# Reading a nanobody interface with a PqqD family protein

The target is a PqqD family protein from an Omnitrophica bacterium, or possibly one domain of it. The binding site combines strands and adjoining loops with one face of a nearby helix. The binder is a nanobody, and residues are numbered sequentially along each chain, not by an antibody scheme. All structures and binding effects here are computed predictions, and none has been measured.

Target sequence: MMMKKTMVLHKNPEMVTRVLGDETLLLPIYKRADEIKCIYSLNKVASEVWKMINSKRILSEIKKLILKKFDTTKKEVDKEMQKFLKDLRRIKAIK

Starting nanobody: QVQLVESGGGLVQAGGSLRLSCAASGSSVSNLYMGWYRQAPGKQREVVATSFHSGMTAYADSVKGRFTISRDNDKNTVDLQMNNLKPEDTADYYCRAIDFEGPEGGEDYWGQGTQVTVSS

Computed backbone of the complex, before any changes:
Amino acid sequence: MMMKKTMVLHKNPEMVTRVLGDETLLLPIYKRADEIKCIYSLNKVASEVWKMINSKRILSEIKKLILKKFDTTKKEVDKEMQKFLKDLRRIKAIK
Amino acid sequence: QVQLVESGGGLVQAGGSLRLSCAASGSSVSNLYMGWYRQAPGKQREVVATSFHSGMTAYADSVKGRFTISRDNDKNTVDLQMNNLKPEDTADYYCRAIDFEGPEGGEDYWGQGTQVTVSS
Repeated sequence: MMMKKTMVLHKNPEMVTRVLGDETLLLPIYKRADEIKCIYSLNKVASEVWKMINSKRILSEIKKLILKKFDTTKKEVDKEMQKFLKDLRRIKAIK
Repeated sequence: QVQLVESGGGLVQAGGSLRLSCAASGSSVSNLYMGWYRQAPGKQREVVATSFHSGMTAYADSVKGRFTISRDNDKNTVDLQMNNLKPEDTADYYCRAIDFEGPEGGEDYWGQGTQVTVSS
């Protein structure tokens, strides 16, 4: 899926966020007994991206905030953001 | 083609630790979705831990806090550190890799497995 600069991302409300120390966990709310029970752990940069998803910020704004907060390049942010958002979509953490 | 070789299995007493290692060849682990699965006698194979392409990790609820999946790009391995082992963790453990950029939109690779036995 091509990610547009103006795309707004939406968290799945059935994915609960828990912060335990330095670790950010995503916990699915399971509705069916046959669903795989997994707990997802986000690294430091991914945790910050997850915090910035609020159904209002466009993708380019999130990228700018990450560039301000971390010592990295626009090219690297574009690459790593694409990987992360694909993973979030695969686990249905975003819509 | 990607080949996966597991090592590190063995017999350990309850409460002990083991570290499993999965050595990959034919592709860099940085380009793969990597995971550990296990199969106990008479049961279906189940996911234990996954390391996503982005570095996000997932754990089965039963092992979170006890098991840690990690990548070593220099050694081209994906390891599973297993602490506070319980008899219920007794199983054959399999390394899995998925290359989503493969010819059919994804290629699925499995290792031969390594046996873990946890005595009570």

In the starting model, the binder's CDR2 lies between the target's strand at C38–L42 and its helix at K83–I91. CDR1 and CDR3 reach target R90, while framework residues meet target E23 and K37. Each variant makes one swap in the binder and is compared with the running best, initially the starting design.

## 1. M56G

M56G is predicted to weaken binding severely. In CDR2, M56 nestles against target L42, D87 and I91, spanning strand and helix. Glycine removes that side chain, and the variant cannot be placed reliably on the target. The likely cost is an unfilled hydrophobic space, so M56 stays.

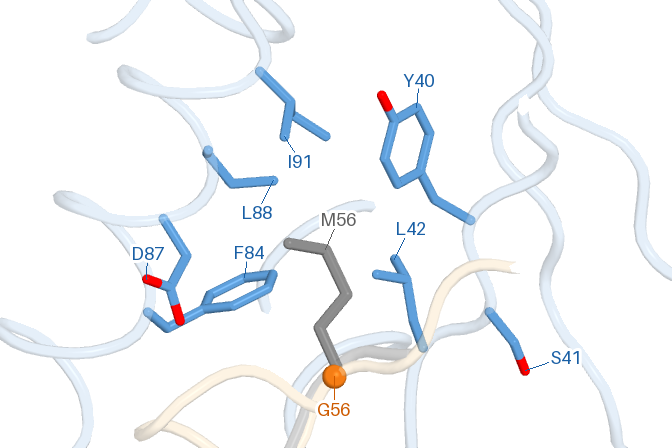
M56G overlaid on the earlier pose near target L42, D87 and I91, with the old side chain gray, the new residue orange and target residues blue. In every panel, a dashed line is a polar contact in that particular model; a bond that most other predictions lack is treated as absent in the text.

## 2. H53T

H53T is expected to enhance affinity. The CDR2 histidine rests against target K83, whereas threonine only grazes K83 and D87. Binder V47 also gains contact with target I36. A smaller residue may sit more comfortably beside the helix, though the contacts do not establish why. This variant becomes the running best.

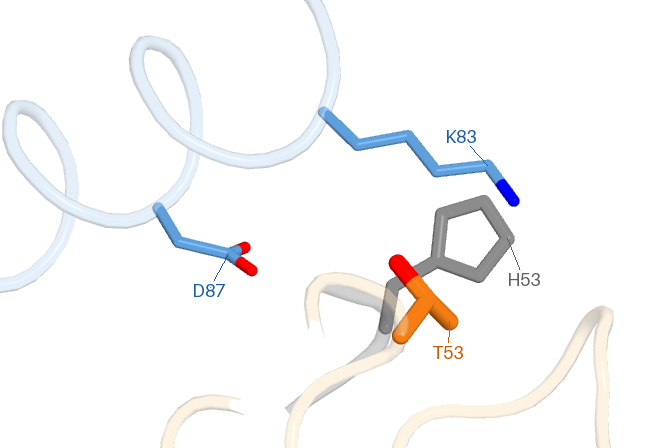
H53T beside target K83 and D87.

## 3. T53E

With T53E, predicted binding is reduced. Where threonine made only light contact, glutamate forms a salt bridge with target R90 but also brings its negative charge close to target D87. The V47 contact with target I36 disappears. Repulsion plausibly outweighs the new ion pair, a reminder to check every neighbor of an added charge. T53 is retained.

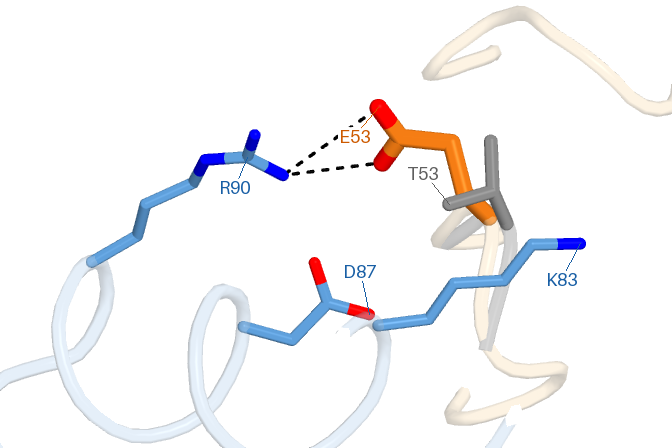
T53E among target K83, D87 and R90.

## 4. M56Q

M56Q is predicted to be strongly deleterious. In the running best, methionine contacts target Y40, L42, D87 and I91; with glutamine, no dependable pose emerges. Glutamine is similar in length but ends in a polar amide. Together with the glycine result, this suggests that the space needs a nonpolar occupant, and methionine remains.

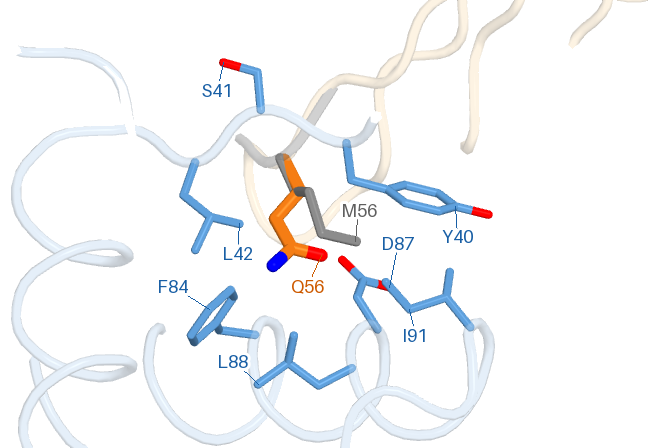
M56Q overlaid on the earlier pose near target Y40, L42, D87 and I91.

## 5. S54P

S54P is expected to reduce affinity. This CDR2 serine sits against target K83 and F84 and hydrogen-bonds to D87 through both backbone and side chain. Proline has neither an amide hydrogen nor a hydroxyl to donate, and it contacts target E80 and K83 instead. Binder Y33 gains hydrogen bonds to target D87 and R90, apparently without compensating. Serine stays.

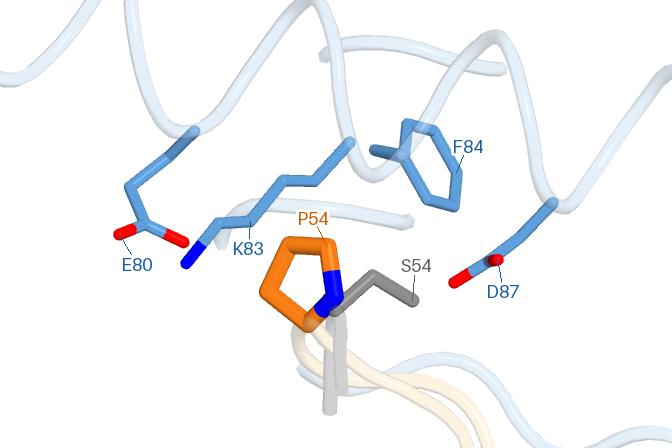
S54P alongside target E80, K83, F84 and D87.

## 6. S54Q

S54Q is predicted to weaken binding. The longer glutamine hydrogen-bonds to target E80, giving up serine's bonds to D87 and its contacts with K83 and F84. Binder G55 gains a backbone bond to target N43, while V47 loses target I36. Hydrogen bonds are evidently not interchangeable: the short link to D87 probably seats this turn better. The swap is dropped.

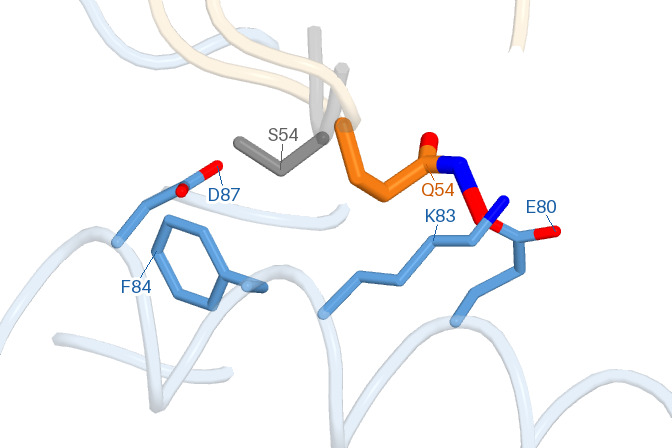
S54Q with target E80, K83, F84 and D87.

## 7. G55L

Predicted binding is sharply reduced by G55L. The CDR2 glycine just brushes target S41 and N43, and leucine makes no consistent target contact. Glycine can adopt backbone angles that other residues find costly, so a side chain may distort the turn between S54 and M56. G55 is kept.

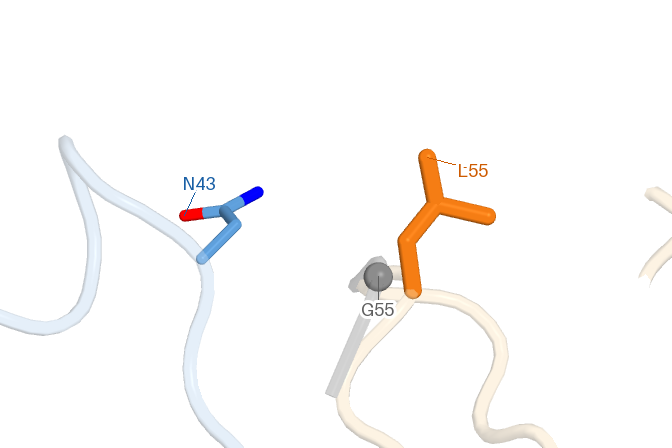
G55L near target N43.

## 8. T53P

T53P is predicted to be deleterious. Proline skims target K83 and D87 much as threonine does, so the contacts do not explain the loss. Its ring may constrain the backbone unfavorably just before S54. The running best keeps threonine.

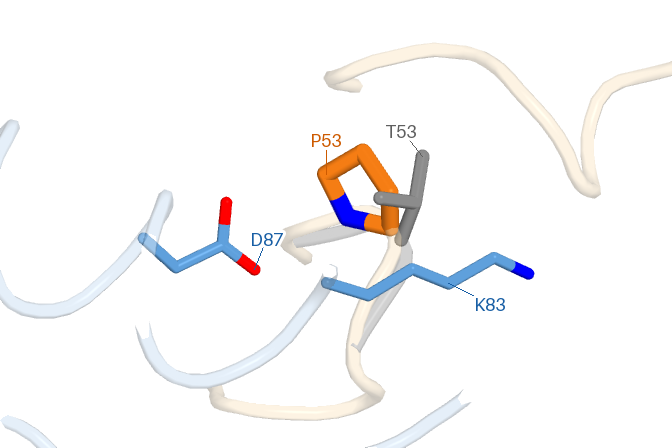
T53P next to target K83 and D87.

## 9. F100Y

F100Y is predicted to strengthen binding. Both aromatic rings lie against target R90 from CDR3, and the only contact change is that binder V47 loses target I36. No new hydrogen bond accounts for the gain, although a hydroxyl may suit this charged surface. The running best now carries T53 and Y100.

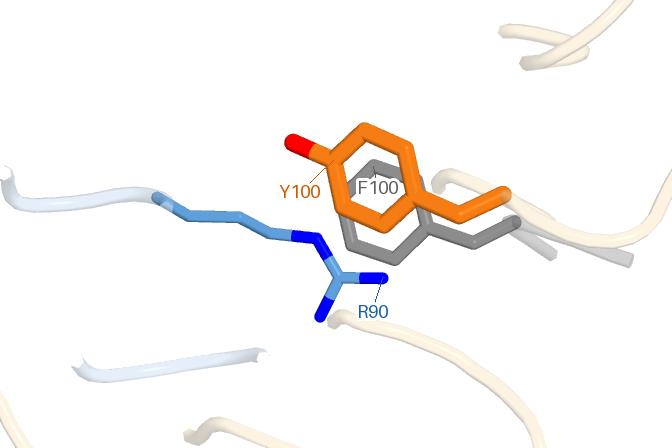
F100Y against target R90.

## 10. S54T

S54T is expected to reduce affinity greatly. Serine's contacts with target K83, F84 and D87 give way to a model with no trustworthy binding pose. Threonine keeps the hydroxyl but adds a methyl branch, which may crowd the helix or misalign the bonds to D87. Even a conservative swap can be costly in a tight space, and S54 remains.

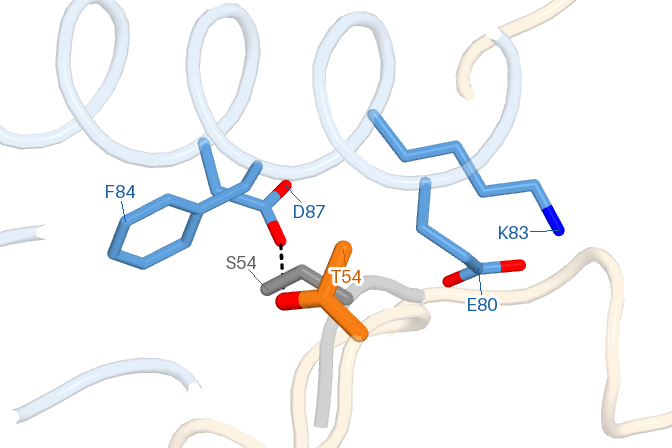
S54T near target E80, K83, F84 and D87.

## 11. T53W

For T53W, predicted binding is reduced. Tryptophan replaces threonine's glancing contacts with fuller ones to target K83 and K86, plus a backbone hydrogen bond to D87. Binder E46 also reaches target I36. These additions do not explain a loss, but a large ring may be awkward here, as histidine's may have been. T53 stays.

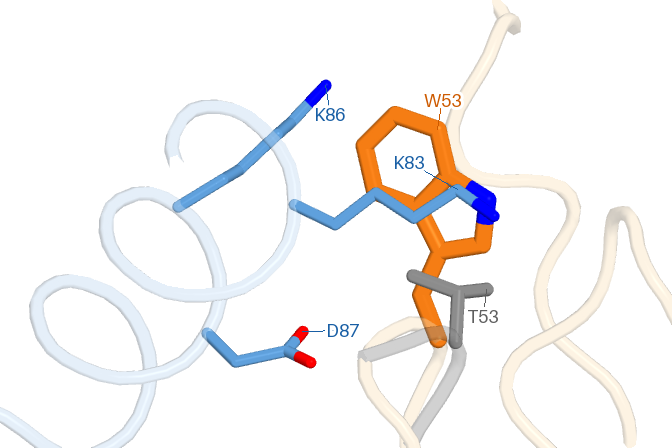
T53W beside target K83, K86 and D87.

## 12. E101D

E101D is predicted to be neutral. Neither acidic residue at this CDR3 position holds a lasting contact with the target. Shortening a side chain that does not engage, while keeping its charge, would be expected to matter little. The running best retains E101.

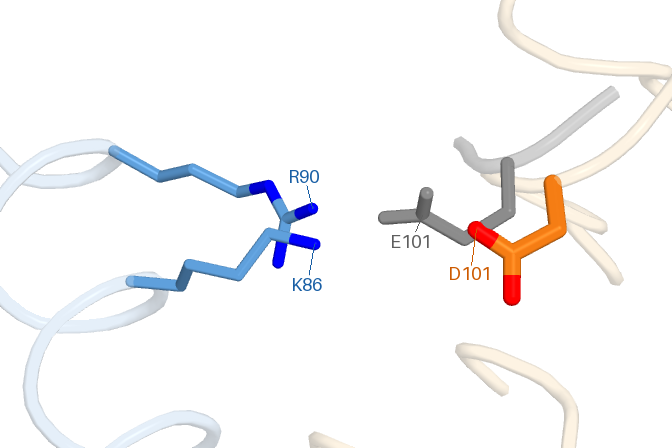
E101D with target K86 and R90.

## 13. A58E

A58E is predicted to be beneficial. The CDR2 alanine touches only target Y40, while glutamate lies along both C38 and Y40 and hydrogen-bonds to Y40. Its neighbors T57 and Y59 already pair backbone to backbone with target S41 and I39, so the longer side chain probably reinforces that strand pairing. E58 joins T53 and Y100 in the running best.

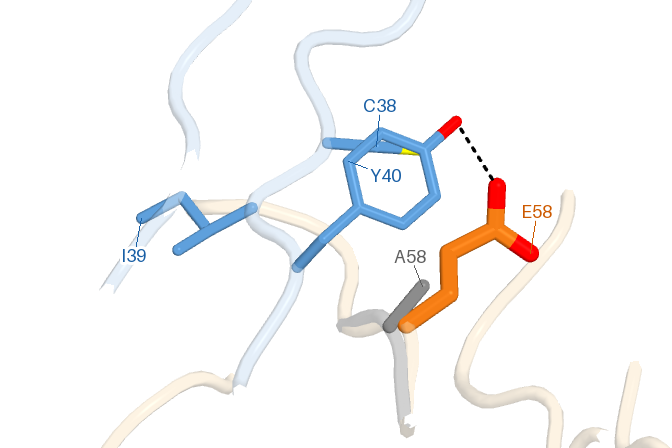
A58E along target C38, I39 and Y40.

## 14. Y100N

Y100N leaves predicted binding essentially unchanged. Tyrosine's contact with target R90 shrinks to a light touch of asparagine on K86 and R90. The aromatic ring therefore seems dispensable, at least when a polar residue replaces it. With no gain on offer, Y100 stays.

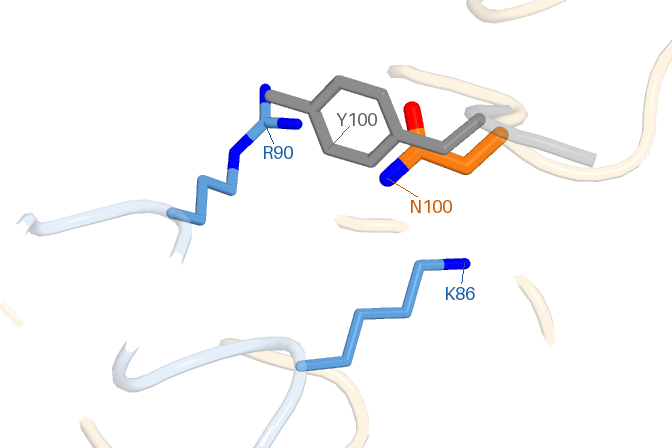
Y100N near target K86 and R90.

## 15. T53L

T53L is predicted to be neutral. Leucine, like threonine, makes only marginal contact with target K83 and D87, so threonine's hydroxyl appears unnecessary. Both are uncharged and lack a ring, which may be what distinguishes them from histidine, glutamate, proline and tryptophan here. Threonine is kept.

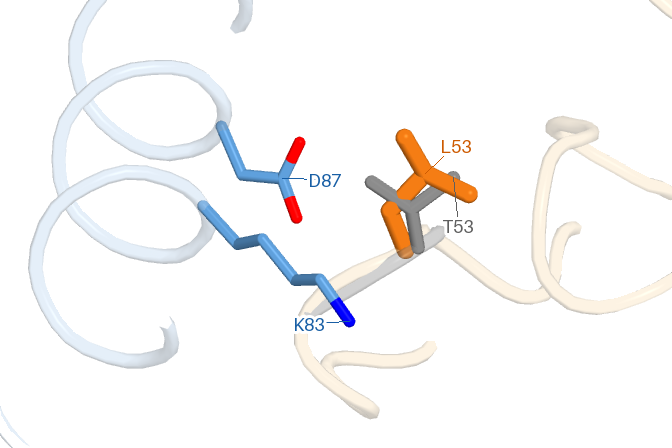
T53L beside target K83 and D87.

## 16. Y100S

With Y100S, predicted binding is about the same. Serine gives up tyrosine's contact with target R90 and only grazes K86. Tyrosine, asparagine and serine share a polar group that phenylalanine lacks, suggesting that polarity matters more than size at this position. Y100 is retained.

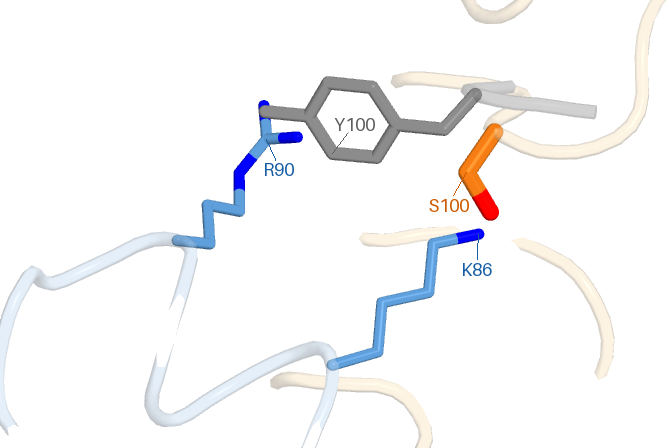
Y100S with target K86 and R90.

## 17. G55E

G55E is predicted to weaken binding drastically. Glycine makes only a faint contact with target N43, yet the glutamate variant has no reliable pose. Hydrophobic and charged replacements both fare badly, which points to backbone geometry or lack of room as the constraint. Glycine stays.

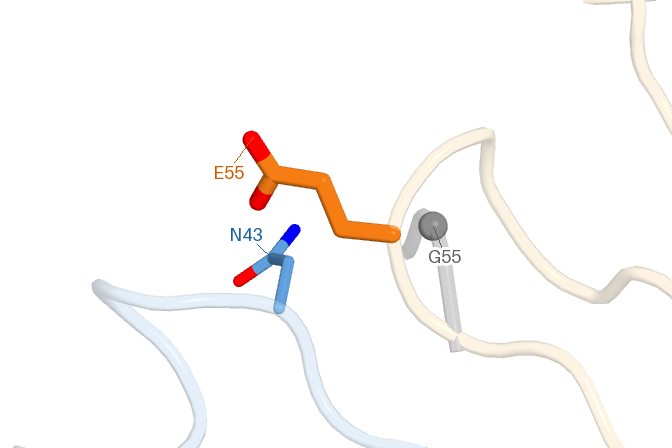
G55E overlaid on the earlier pose near target N43.

## 18. F52S

F52S is predicted to be highly deleterious. The CDR2 phenylalanine presses against target Y40, D87 and I91, and with serine the complex can no longer be modelled with confidence. The ring probably works with M56 to cover the nonpolar patch between strand and helix, which a small polar side chain cannot do. F52 is kept.

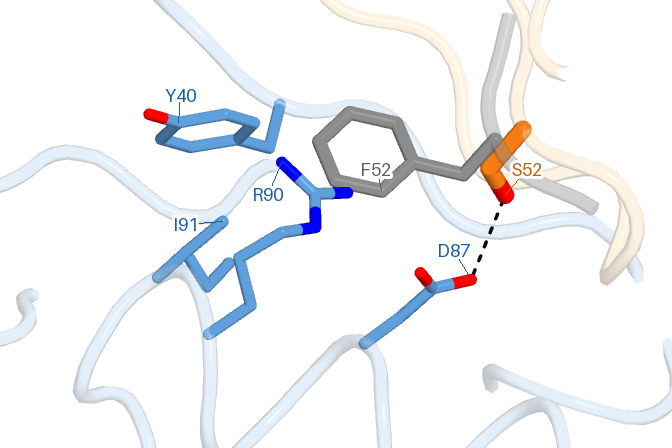
F52S overlaid on the earlier pose near target Y40, D87, R90 and I91.

## 19. Y33D

Y33D is predicted to be neutral. The CDR1 tyrosine leans on target R90, whereas aspartate forms a salt bridge with it but sits near the like charge of D87. Binder M56 gains contact with target Y40, while F52 loses target I91 and S54 loses its backbone bond to D87. Gains and losses appear to cancel, and Y33 remains.

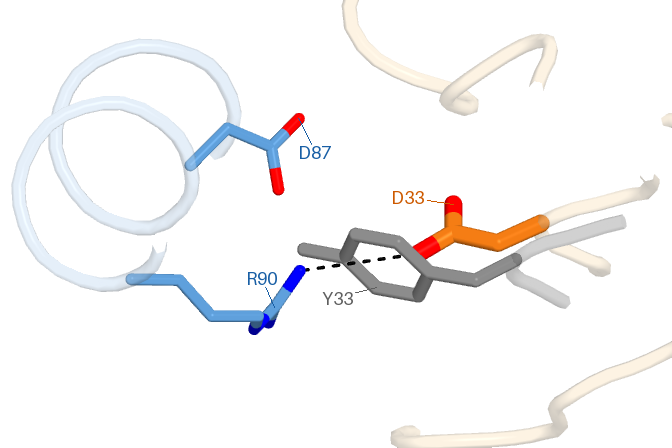
Y33D beside target D87 and R90.

## What the target wants from a binder

The best design overall is H53T+A58E+F100Y. Its predicted binding is much improved over the start, and its interface is modelled with confidence.

Final nanobody: QVQLVESGGGLVQAGGSLRLSCAASGSSVSNLYMGWYRQAPGKQREVVATSFTSGMTEYADSVKGRFTISRDNDKNTVDLQMNNLKPEDTADYYCRAIDYEGPEGGEDYWGQGTQVTVSS

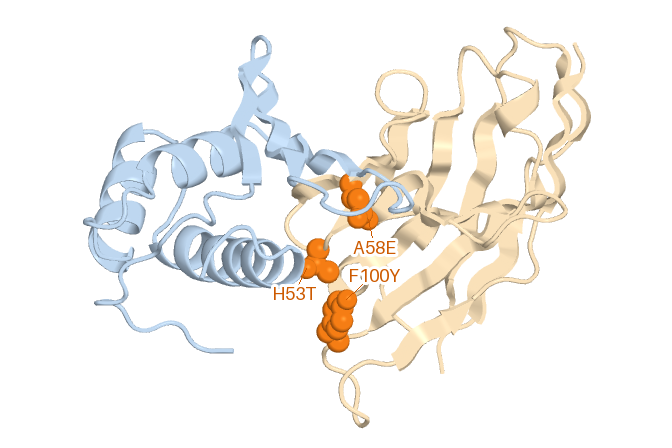
The final complex, with the target pale blue, the binder pale orange and the side chains changed by H53T+A58E+F100Y as orange spheres.

The predictions favor an interface carried by CDR2. Binder F52 and M56 supply sizeable hydrophobic side chains to the patch formed by target Y40, L42 and I91. Position 54 favors serine, small enough to approach the helix and hydrogen-bond to target D87, and position 55 favors glycine.

Along the target strand, the models favor glutamate over alanine at binder position 58, where it reaches target Y40. They also retain backbone bonds from binder T57, Y59 and D61 to target S41, I39 and K37, and a salt bridge from binder K64 to target E23, though none of those four binder positions was varied.

The edges allow more choice. Binder position 53 favors threonine or leucine, position 100 accepts polar residues of quite different sizes, and the swaps tried at 33 and 101 make little predicted difference.

The predictions argue against small or polar replacements for F52 and M56, anything bulkier than serine at 54, a side chain at 55, and rings or a negative charge at 53. An acid that pairs with target R90 brings no predicted gain at either 33 or 53, probably because target D87 lies so close.